Biochemist: A leucine on a helix of the target, a response regulator from Brevundimonas aveniformis, lies amid the greasy side chains of an 82-residue minibinder.

The target reads: MSTDALFKILVVEDQALLAMELEYVLRELGHDVIGCAMDAEEAMAMAGATAPDVALVDMNLRDGPSGRDVAQSLNQTYGTVAVFLTANPEQIPSCFAGALGVLVKPFESQTLRDVLIFAGQFAKDGTIGEIPQRFRLAPWVLEAPPAADQV

The starting binder reads: SERLRLLARFTSRQWAALREEFADAPAEDRRLVERVIEGAEELARESGAETDEELDELYPELYELFADLQRRFAERRERRAQ

Predicted complex (target, then binder):
Amino acid sequence: MSTDALFKILVVEDQALLAMELEYVLRELGHDVIGCAMDAEEAMAMAGATAPDVALVDMNLRDGPSGRDVAQSLNQTYGTVAVFLTANPEQIPSCFAGALGVLVKPFESQTLRDVLIFAGQFAKDGTIGEIPQRFRLAPWVLEAPPAADQV
Amino acid sequence: SERLRLLARFTSRQWAALREEFADAPAEDRRLVERVIEGAEELARESGAETDEELDELYPELYELFADLQRRFAERRERRAQ
């Protein structure tokens, strides 16, 4: 059932079968998917009920501005480590909105596993492991010392 | 596999989103969506503590329909990403 580390994971994705595919892979990897939110309001409600360790947030949500704002709010409110999902990496926000990085679609389940191991090590003690393929680490993670006054 | 169990737990919002994803699809695809939803609702009403393997054996038609739907969803998603 559980492996080394169980992360509470929130999926923020408004396409139902894609969200279910993500949940399926995450559960197969042993993680605790706390919910699949289809918009920002639902995401914040689920996070308020059970603070997630990690959020996988699609950058393109239908309710306007955008997975970027959700990721920022989750990080600022709960310390959630956010990872964006996108098919268009050129749309990466310049500040990453506090997210750890971007996972570029399409990706295989092994890639998602590697990203979660990376994120978990970072979330626990700030360890920066090997950067997985198709994962674009936010510049602030590499360029700033721990406890700097960055967002 | 946990697929049928996850499908049985879809909320009304998730089923509505699935219908919307296929709203402009050919009628054959839209009928497949409705058959999957109907099967999933029946599964949710009748299933209990069955294992994932037991569900696959008890609902083989639903399993096949859902696998077909997943393939069509993936194809539609790829076309829209381009």

How do they meet?

Structural biologist: Nothing here has been made or assayed, so structures and binding effects alike are predictions. That leucine is the target's Leu17, surrounded by binder Phe10, Leu18, Phe66, Leu69 and Phe73. The binder's first helix rests on target Met20, Glu23 and Tyr24.

Biochemist: Before I order the binder mutant Arg13Val+Phe73Asn, does it hurt binding?

Structural biologist: Yes, predicted binding suffers badly, and no reliable pose emerges. Arg13 lies against target Met38 and forms salt bridges with Asp39 and Glu42, while Phe73 covers target Leu17 and Leu18. Valine lacks the charge and asparagine the greasy ring, so either could be responsible.

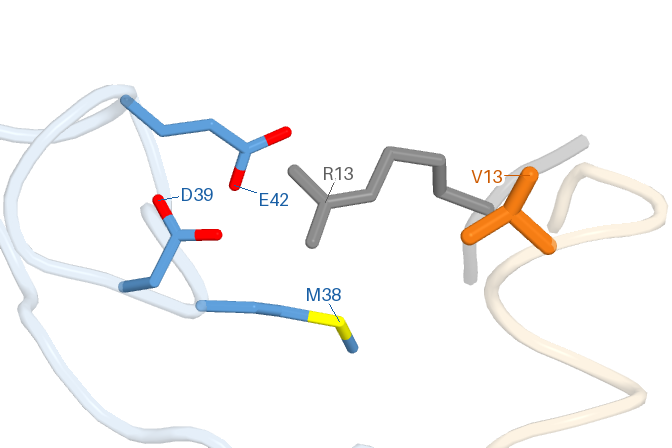
Arg13Val near target Met38, Asp39 and Glu42, with the old side chain gray, the new one orange and target residues blue. Each close-up shows one of several predicted models, with close polar atoms joined by dashes; some don't hold up in repeat predictions, and the text doesn't count them.

Biochemist: Is Glu21Asn+Phe73Tyr likely to gain or lose affinity?

Structural biologist: Likely to lose a great deal. Binder Glu21 only grazes target Gln15, and tyrosine keeps the ring at 73, so the old contacts don't explain why the placement becomes uncertain.

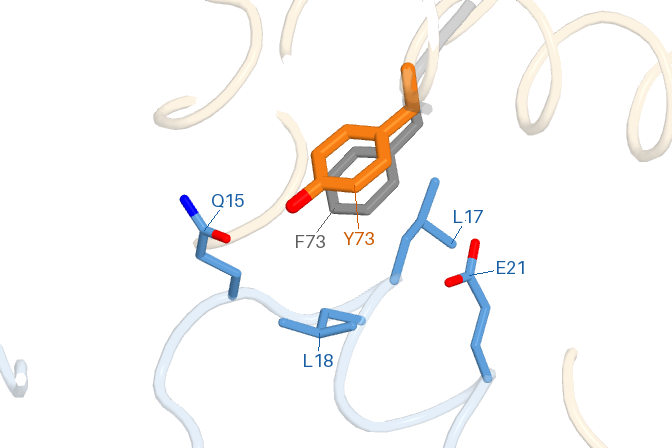
Phe73Tyr laid onto the earlier pose, near target Gln15, Leu17, Leu18 and Glu21.

Biochemist: What does Gln14Pro+Glu21Asp do to affinity?

Structural biologist: It lowers predicted affinity sharply, leaving no dependable pose. Binder Gln14 brushes target Ala16, Cys36 and Met38. Proline might distort the second helix, or aspartate at 21 might be too short.

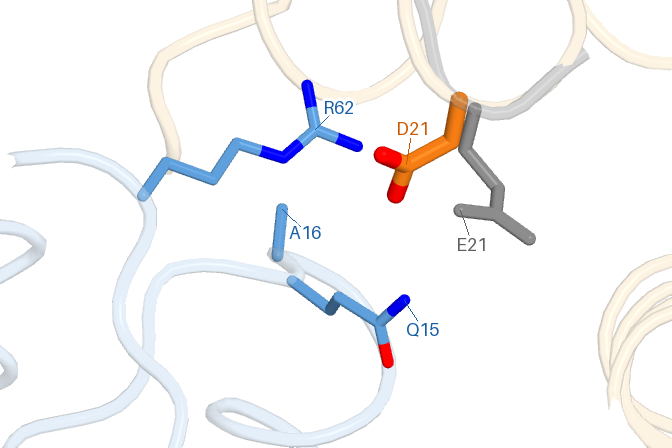
Glu21Asp laid onto the earlier pose, near target Gln15, Ala16 and Arg62.

Biochemist: Would Gln14His+Leu18Phe hurt binding?

Structural biologist: Yes, predicted binding suffers, and the docking is uncertain. Binder Leu18 sits against target Leu17, where a rigid ring may fit poorly, though histidine could share the blame.

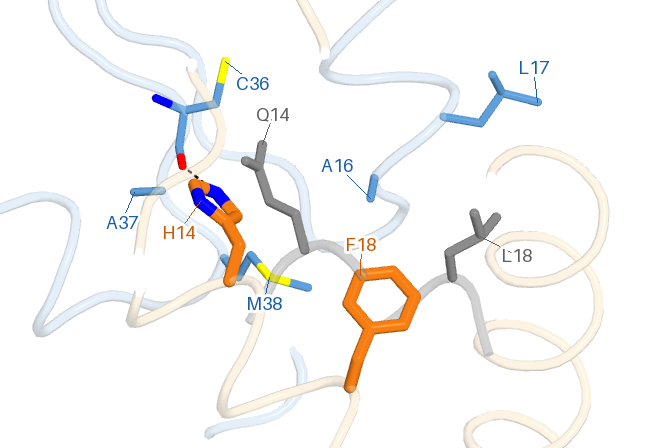
Gln14His+Leu18Phe near target Ala16, Leu17, Cys36 and Met38.

Biochemist: Assess Arg3Phe+Leu18Phe.

Structural biologist: It is likely to lose much affinity, with no trustworthy pose. Binder Arg3, in the first helix, leans on target Tyr24. Both mutants carrying Phe18 fare poorly, which suggests crowding beside target Leu17 without isolating it.

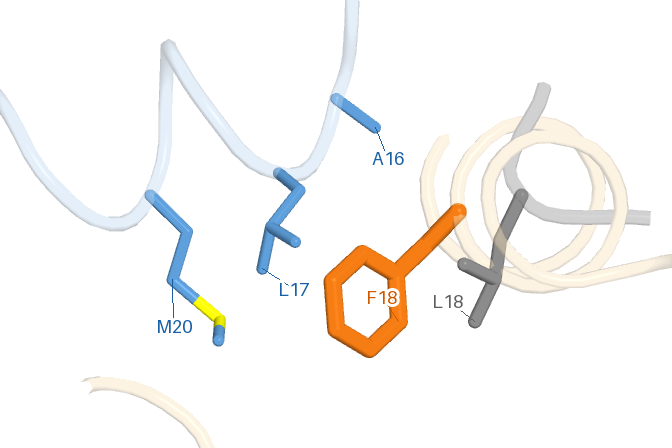
Leu18Phe near target Ala16, Leu17 and Met20.

Biochemist: What does Ser1Leu+Arg13Tyr do?

Structural biologist: It lowers predicted affinity and leaves the pose unresolved. Binder Ser1 hardly reaches target Tyr24, so I suspect position 13, where tyrosine cannot form arginine's salt bridges.

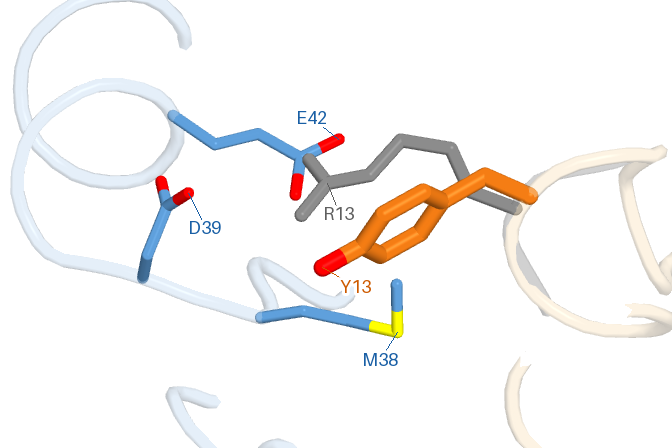
Arg13Tyr laid onto the earlier pose, near target Met38, Asp39 and Glu42.

Biochemist: Before Arg13Asn+Leu69Phe goes on the order sheet, does it hurt?

Structural biologist: Yes, predicted binding suffers severely, with no convincing placement. Asparagine is short and neutral, a poor partner for target Asp39 and Glu42. Phenylalanine also adds bulk where Leu69, on the binder's fifth helix, meets target Leu17.

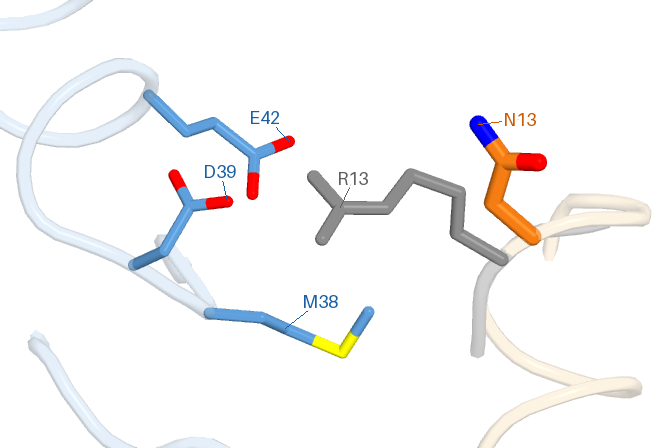
Arg13Asn laid onto the earlier pose, near target Met38, Asp39 and Glu42.

Biochemist: Is Leu6Met+Arg77Ile likely to gain or lose?

Structural biologist: Likely to gain affinity, and it replaces the starting design as the current lead. Binder Met6 lies against target Met20, Glu23 and Tyr24, as leucine did. Arg77 skimmed target Gln15, Leu18 and Glu21, whereas Ile77 makes no lasting contact. Methionine's flexibility may help, but the contacts don't explain the gain.

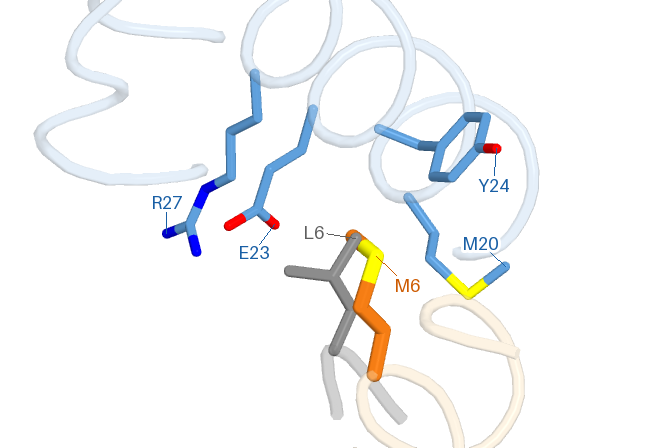
Leu6Met near target Met20, Glu23, Tyr24 and Arg27.

Biochemist: What does Met6Pro+Gln70Val do to that lead?

Structural biologist: It lowers predicted affinity steeply, and no clear pose remains. Proline shortens the side chain facing target Met20, Glu23 and Tyr24. Valine replaces a fifth-helix glutamine that grazes target Met20 and Glu21. Either could matter.

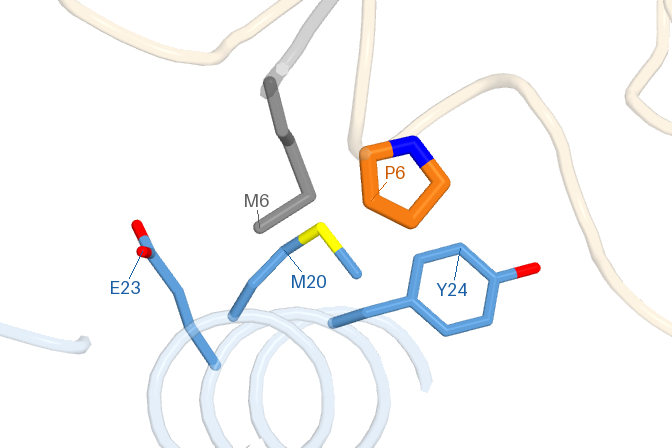
Met6Pro near target Met20, Glu23 and Tyr24.

Biochemist: Does Met6Pro+Leu7Phe hurt binding?

Structural biologist: No, it is predicted to help, and becomes the current lead. The binder shifts. Pro6 keeps target Tyr24 but gives up Met20 and Glu23, while Phe7 settles on Tyr24, where Leu7 only brushed Met20. Binder Arg3 gains a backbone hydrogen bond to Tyr24, Arg9 meets target Arg27, and Phe10 reaches Glu23. In exchange, binder Glu2 leaves Tyr24, and Arg3 loses Met20 and a salt bridge with target Glu21. Proline's effect evidently depends on its company, perhaps here the new ring against the tyrosine.

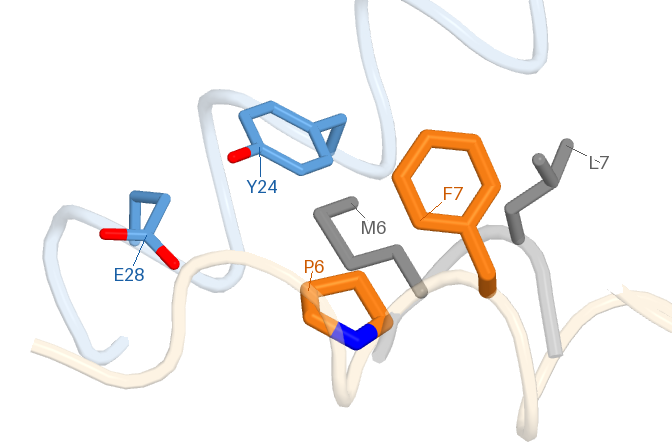
Met6Pro+Leu7Phe, with the old binder laid onto the new pose, near target Tyr24 and Glu28.

Biochemist: Assess Leu18Ile+Phe73Tyr.

Structural biologist: It is likely to lose heavily, with no settled pose. In the current lead, binder Leu18 nestles against target Ala16, Leu17 and Met20, and Phe73 against target Gln15, Leu17 and Leu18. Isoleucine branches nearer the backbone, which may spoil the fit, but the hydroxyl at 73 arrives with it.

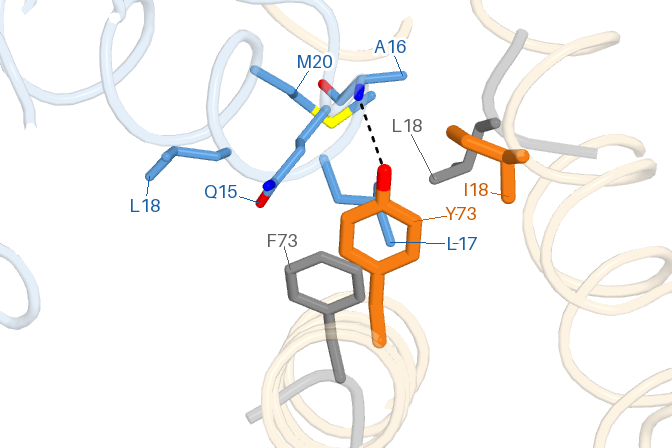
Leu18Ile+Phe73Tyr near target Gln15, Ala16, Leu17, Leu18 and Met20.

Biochemist: What does Glu2Leu+Gln70Tyr do to affinity?

Structural biologist: It lowers predicted affinity greatly, and the placement is unreliable. Binder Glu2 scarcely meets target Glu28, but Gln70 now rests on target Leu17 and Glu21, where tyrosine may be too bulky.

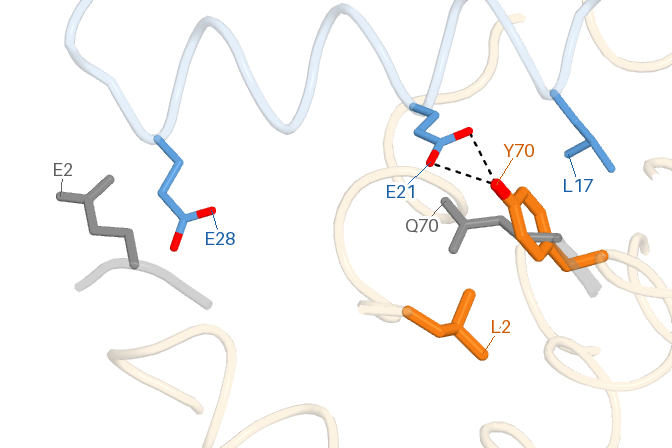
Glu2Leu+Gln70Tyr near target Leu17, Glu21 and Glu28.

Biochemist: Before I order Arg13Phe+Ala17Met, does it hurt?

Structural biologist: Yes, predicted binding suffers badly, without a credible pose. Phenylalanine cannot keep Arg13's salt bridge to target Glu42, and methionine may overfill the space where binder Ala17 touches target Met38.

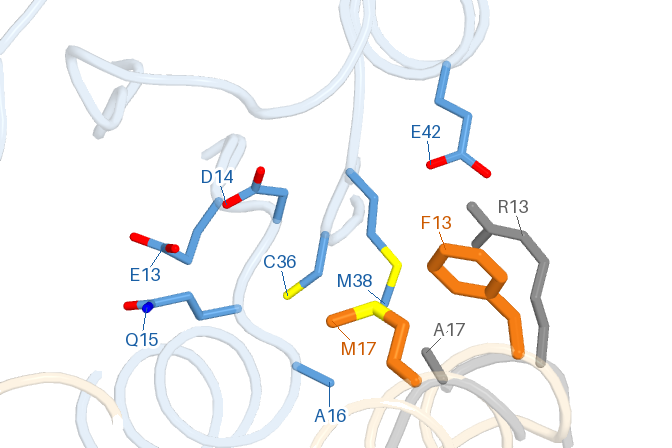
Arg13Phe+Ala17Met laid onto the earlier pose, near target Ala16, Cys36, Met38 and Glu42.

Biochemist: Is Trp15Phe+Phe73Tyr likely to gain or lose?

Structural biologist: Likely to gain affinity, so it becomes the current lead. Binder Phe15 covers target Met20, as tryptophan did. Tyr73 keeps target Leu17, leaves target Leu18 and forms a hydrogen bond with Gln15. That bond plausibly helps, and the earlier losses with Tyr73 may reflect its partner replacements, but the smaller ring at 15 could also deserve credit.

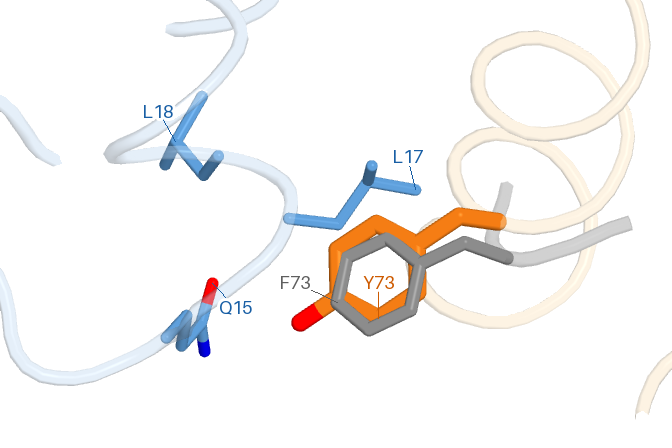
Phe73Tyr near target Gln15, Leu17 and Leu18.

Biochemist: What does Gln70Tyr+Tyr73His do?

Structural biologist: It lowers predicted affinity considerably. Binder Tyr70 extends glutamine's contact with target Glu21 to Leu17 and Leu18, while His73 keeps Leu17 but loses the bond to Gln15. Binder Arg13 gains a salt bridge to target Asp39, yet Arg3 loses its backbone bond to Tyr24, and Gln14 loses Met20 and a hydrogen bond to Glu23. The extra packing apparently cannot offset those losses.

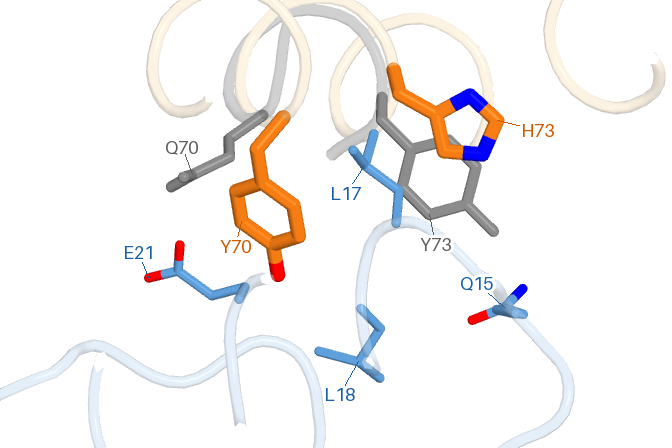
Gln70Tyr+Tyr73His near target Gln15, Leu17, Leu18 and Glu21.

Biochemist: Would Glu2Trp+Phe10Lys hurt binding?

Structural biologist: Yes, predicted binding suffers greatly, and the pose is in doubt. Binder Glu2 has no persistent contact, whereas Phe10, in a loop, covers target Met20 and Glu23. Putting a charge against that methionine seems the likelier cause.

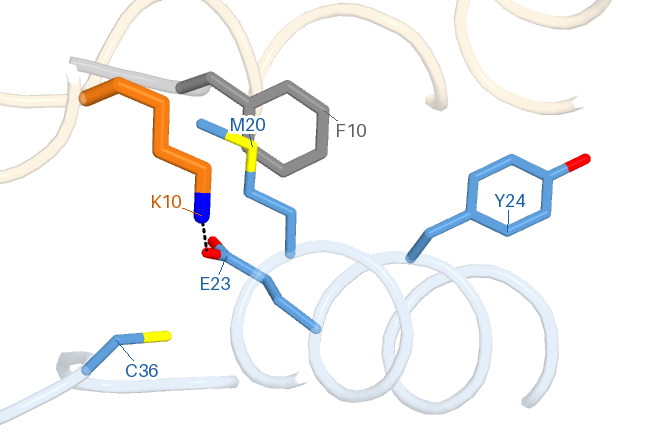
Phe10Lys near target Met20, Glu23, Tyr24 and Cys36.

Biochemist: Which design comes out best?

Structural biologist: The current lead, carrying Leu6Pro+Leu7Phe+Trp15Phe+Phe73Tyr+Arg77Ile. It is predicted to bind far better than the starting design, with a confidently modelled interface.

Its sequence is: SERLRPFARFTSRQFAALREEFADAPAEDRRLVERVIEGAEELARESGAETDEELDELYPELYELFADLQRRYAERIERRAQ

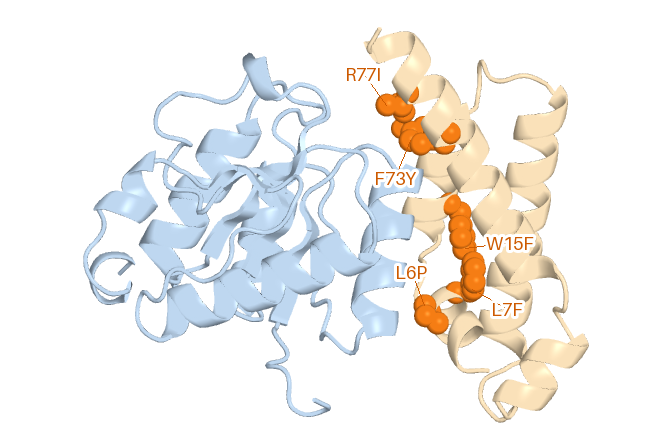
The whole final complex, with the target pale blue, the binder pale orange and side chains that differ from the start as orange spheres.

Biochemist: So what does this target want from a binder?

Structural biologist: The predictions favor a hydrophobic cover over the target's Leu17 and Met20. Binder Leu18 and Phe66 touch both, with Phe22, Leu69 and Tyr73 on Leu17, and Phe10 and Phe15 on Met20. Target Tyr24 takes rings, from binder Pro6, Phe7, Tyr63 and Phe66, plus a hydrogen bond from Arg3's backbone.

Around that core, they favor polar partners: binder Arg13 for target Glu42, Gln14 for Glu23, Tyr73 for Gln15, and binder Glu21 for the backbone of target Ala16 and Leu17. Small Ala17 on the binder suits target Met38.

They disfavor mutants that remove the charge at binder position 13, reshape 18, shorten 21, enlarge 17 or 69, put valine or tyrosine at 70, or put lysine at 10. Every replacement came paired, so those warnings are inferences, and both Pro6 and Tyr73 show that the same residue can appear in a predicted gain or a loss, depending on what surrounds it.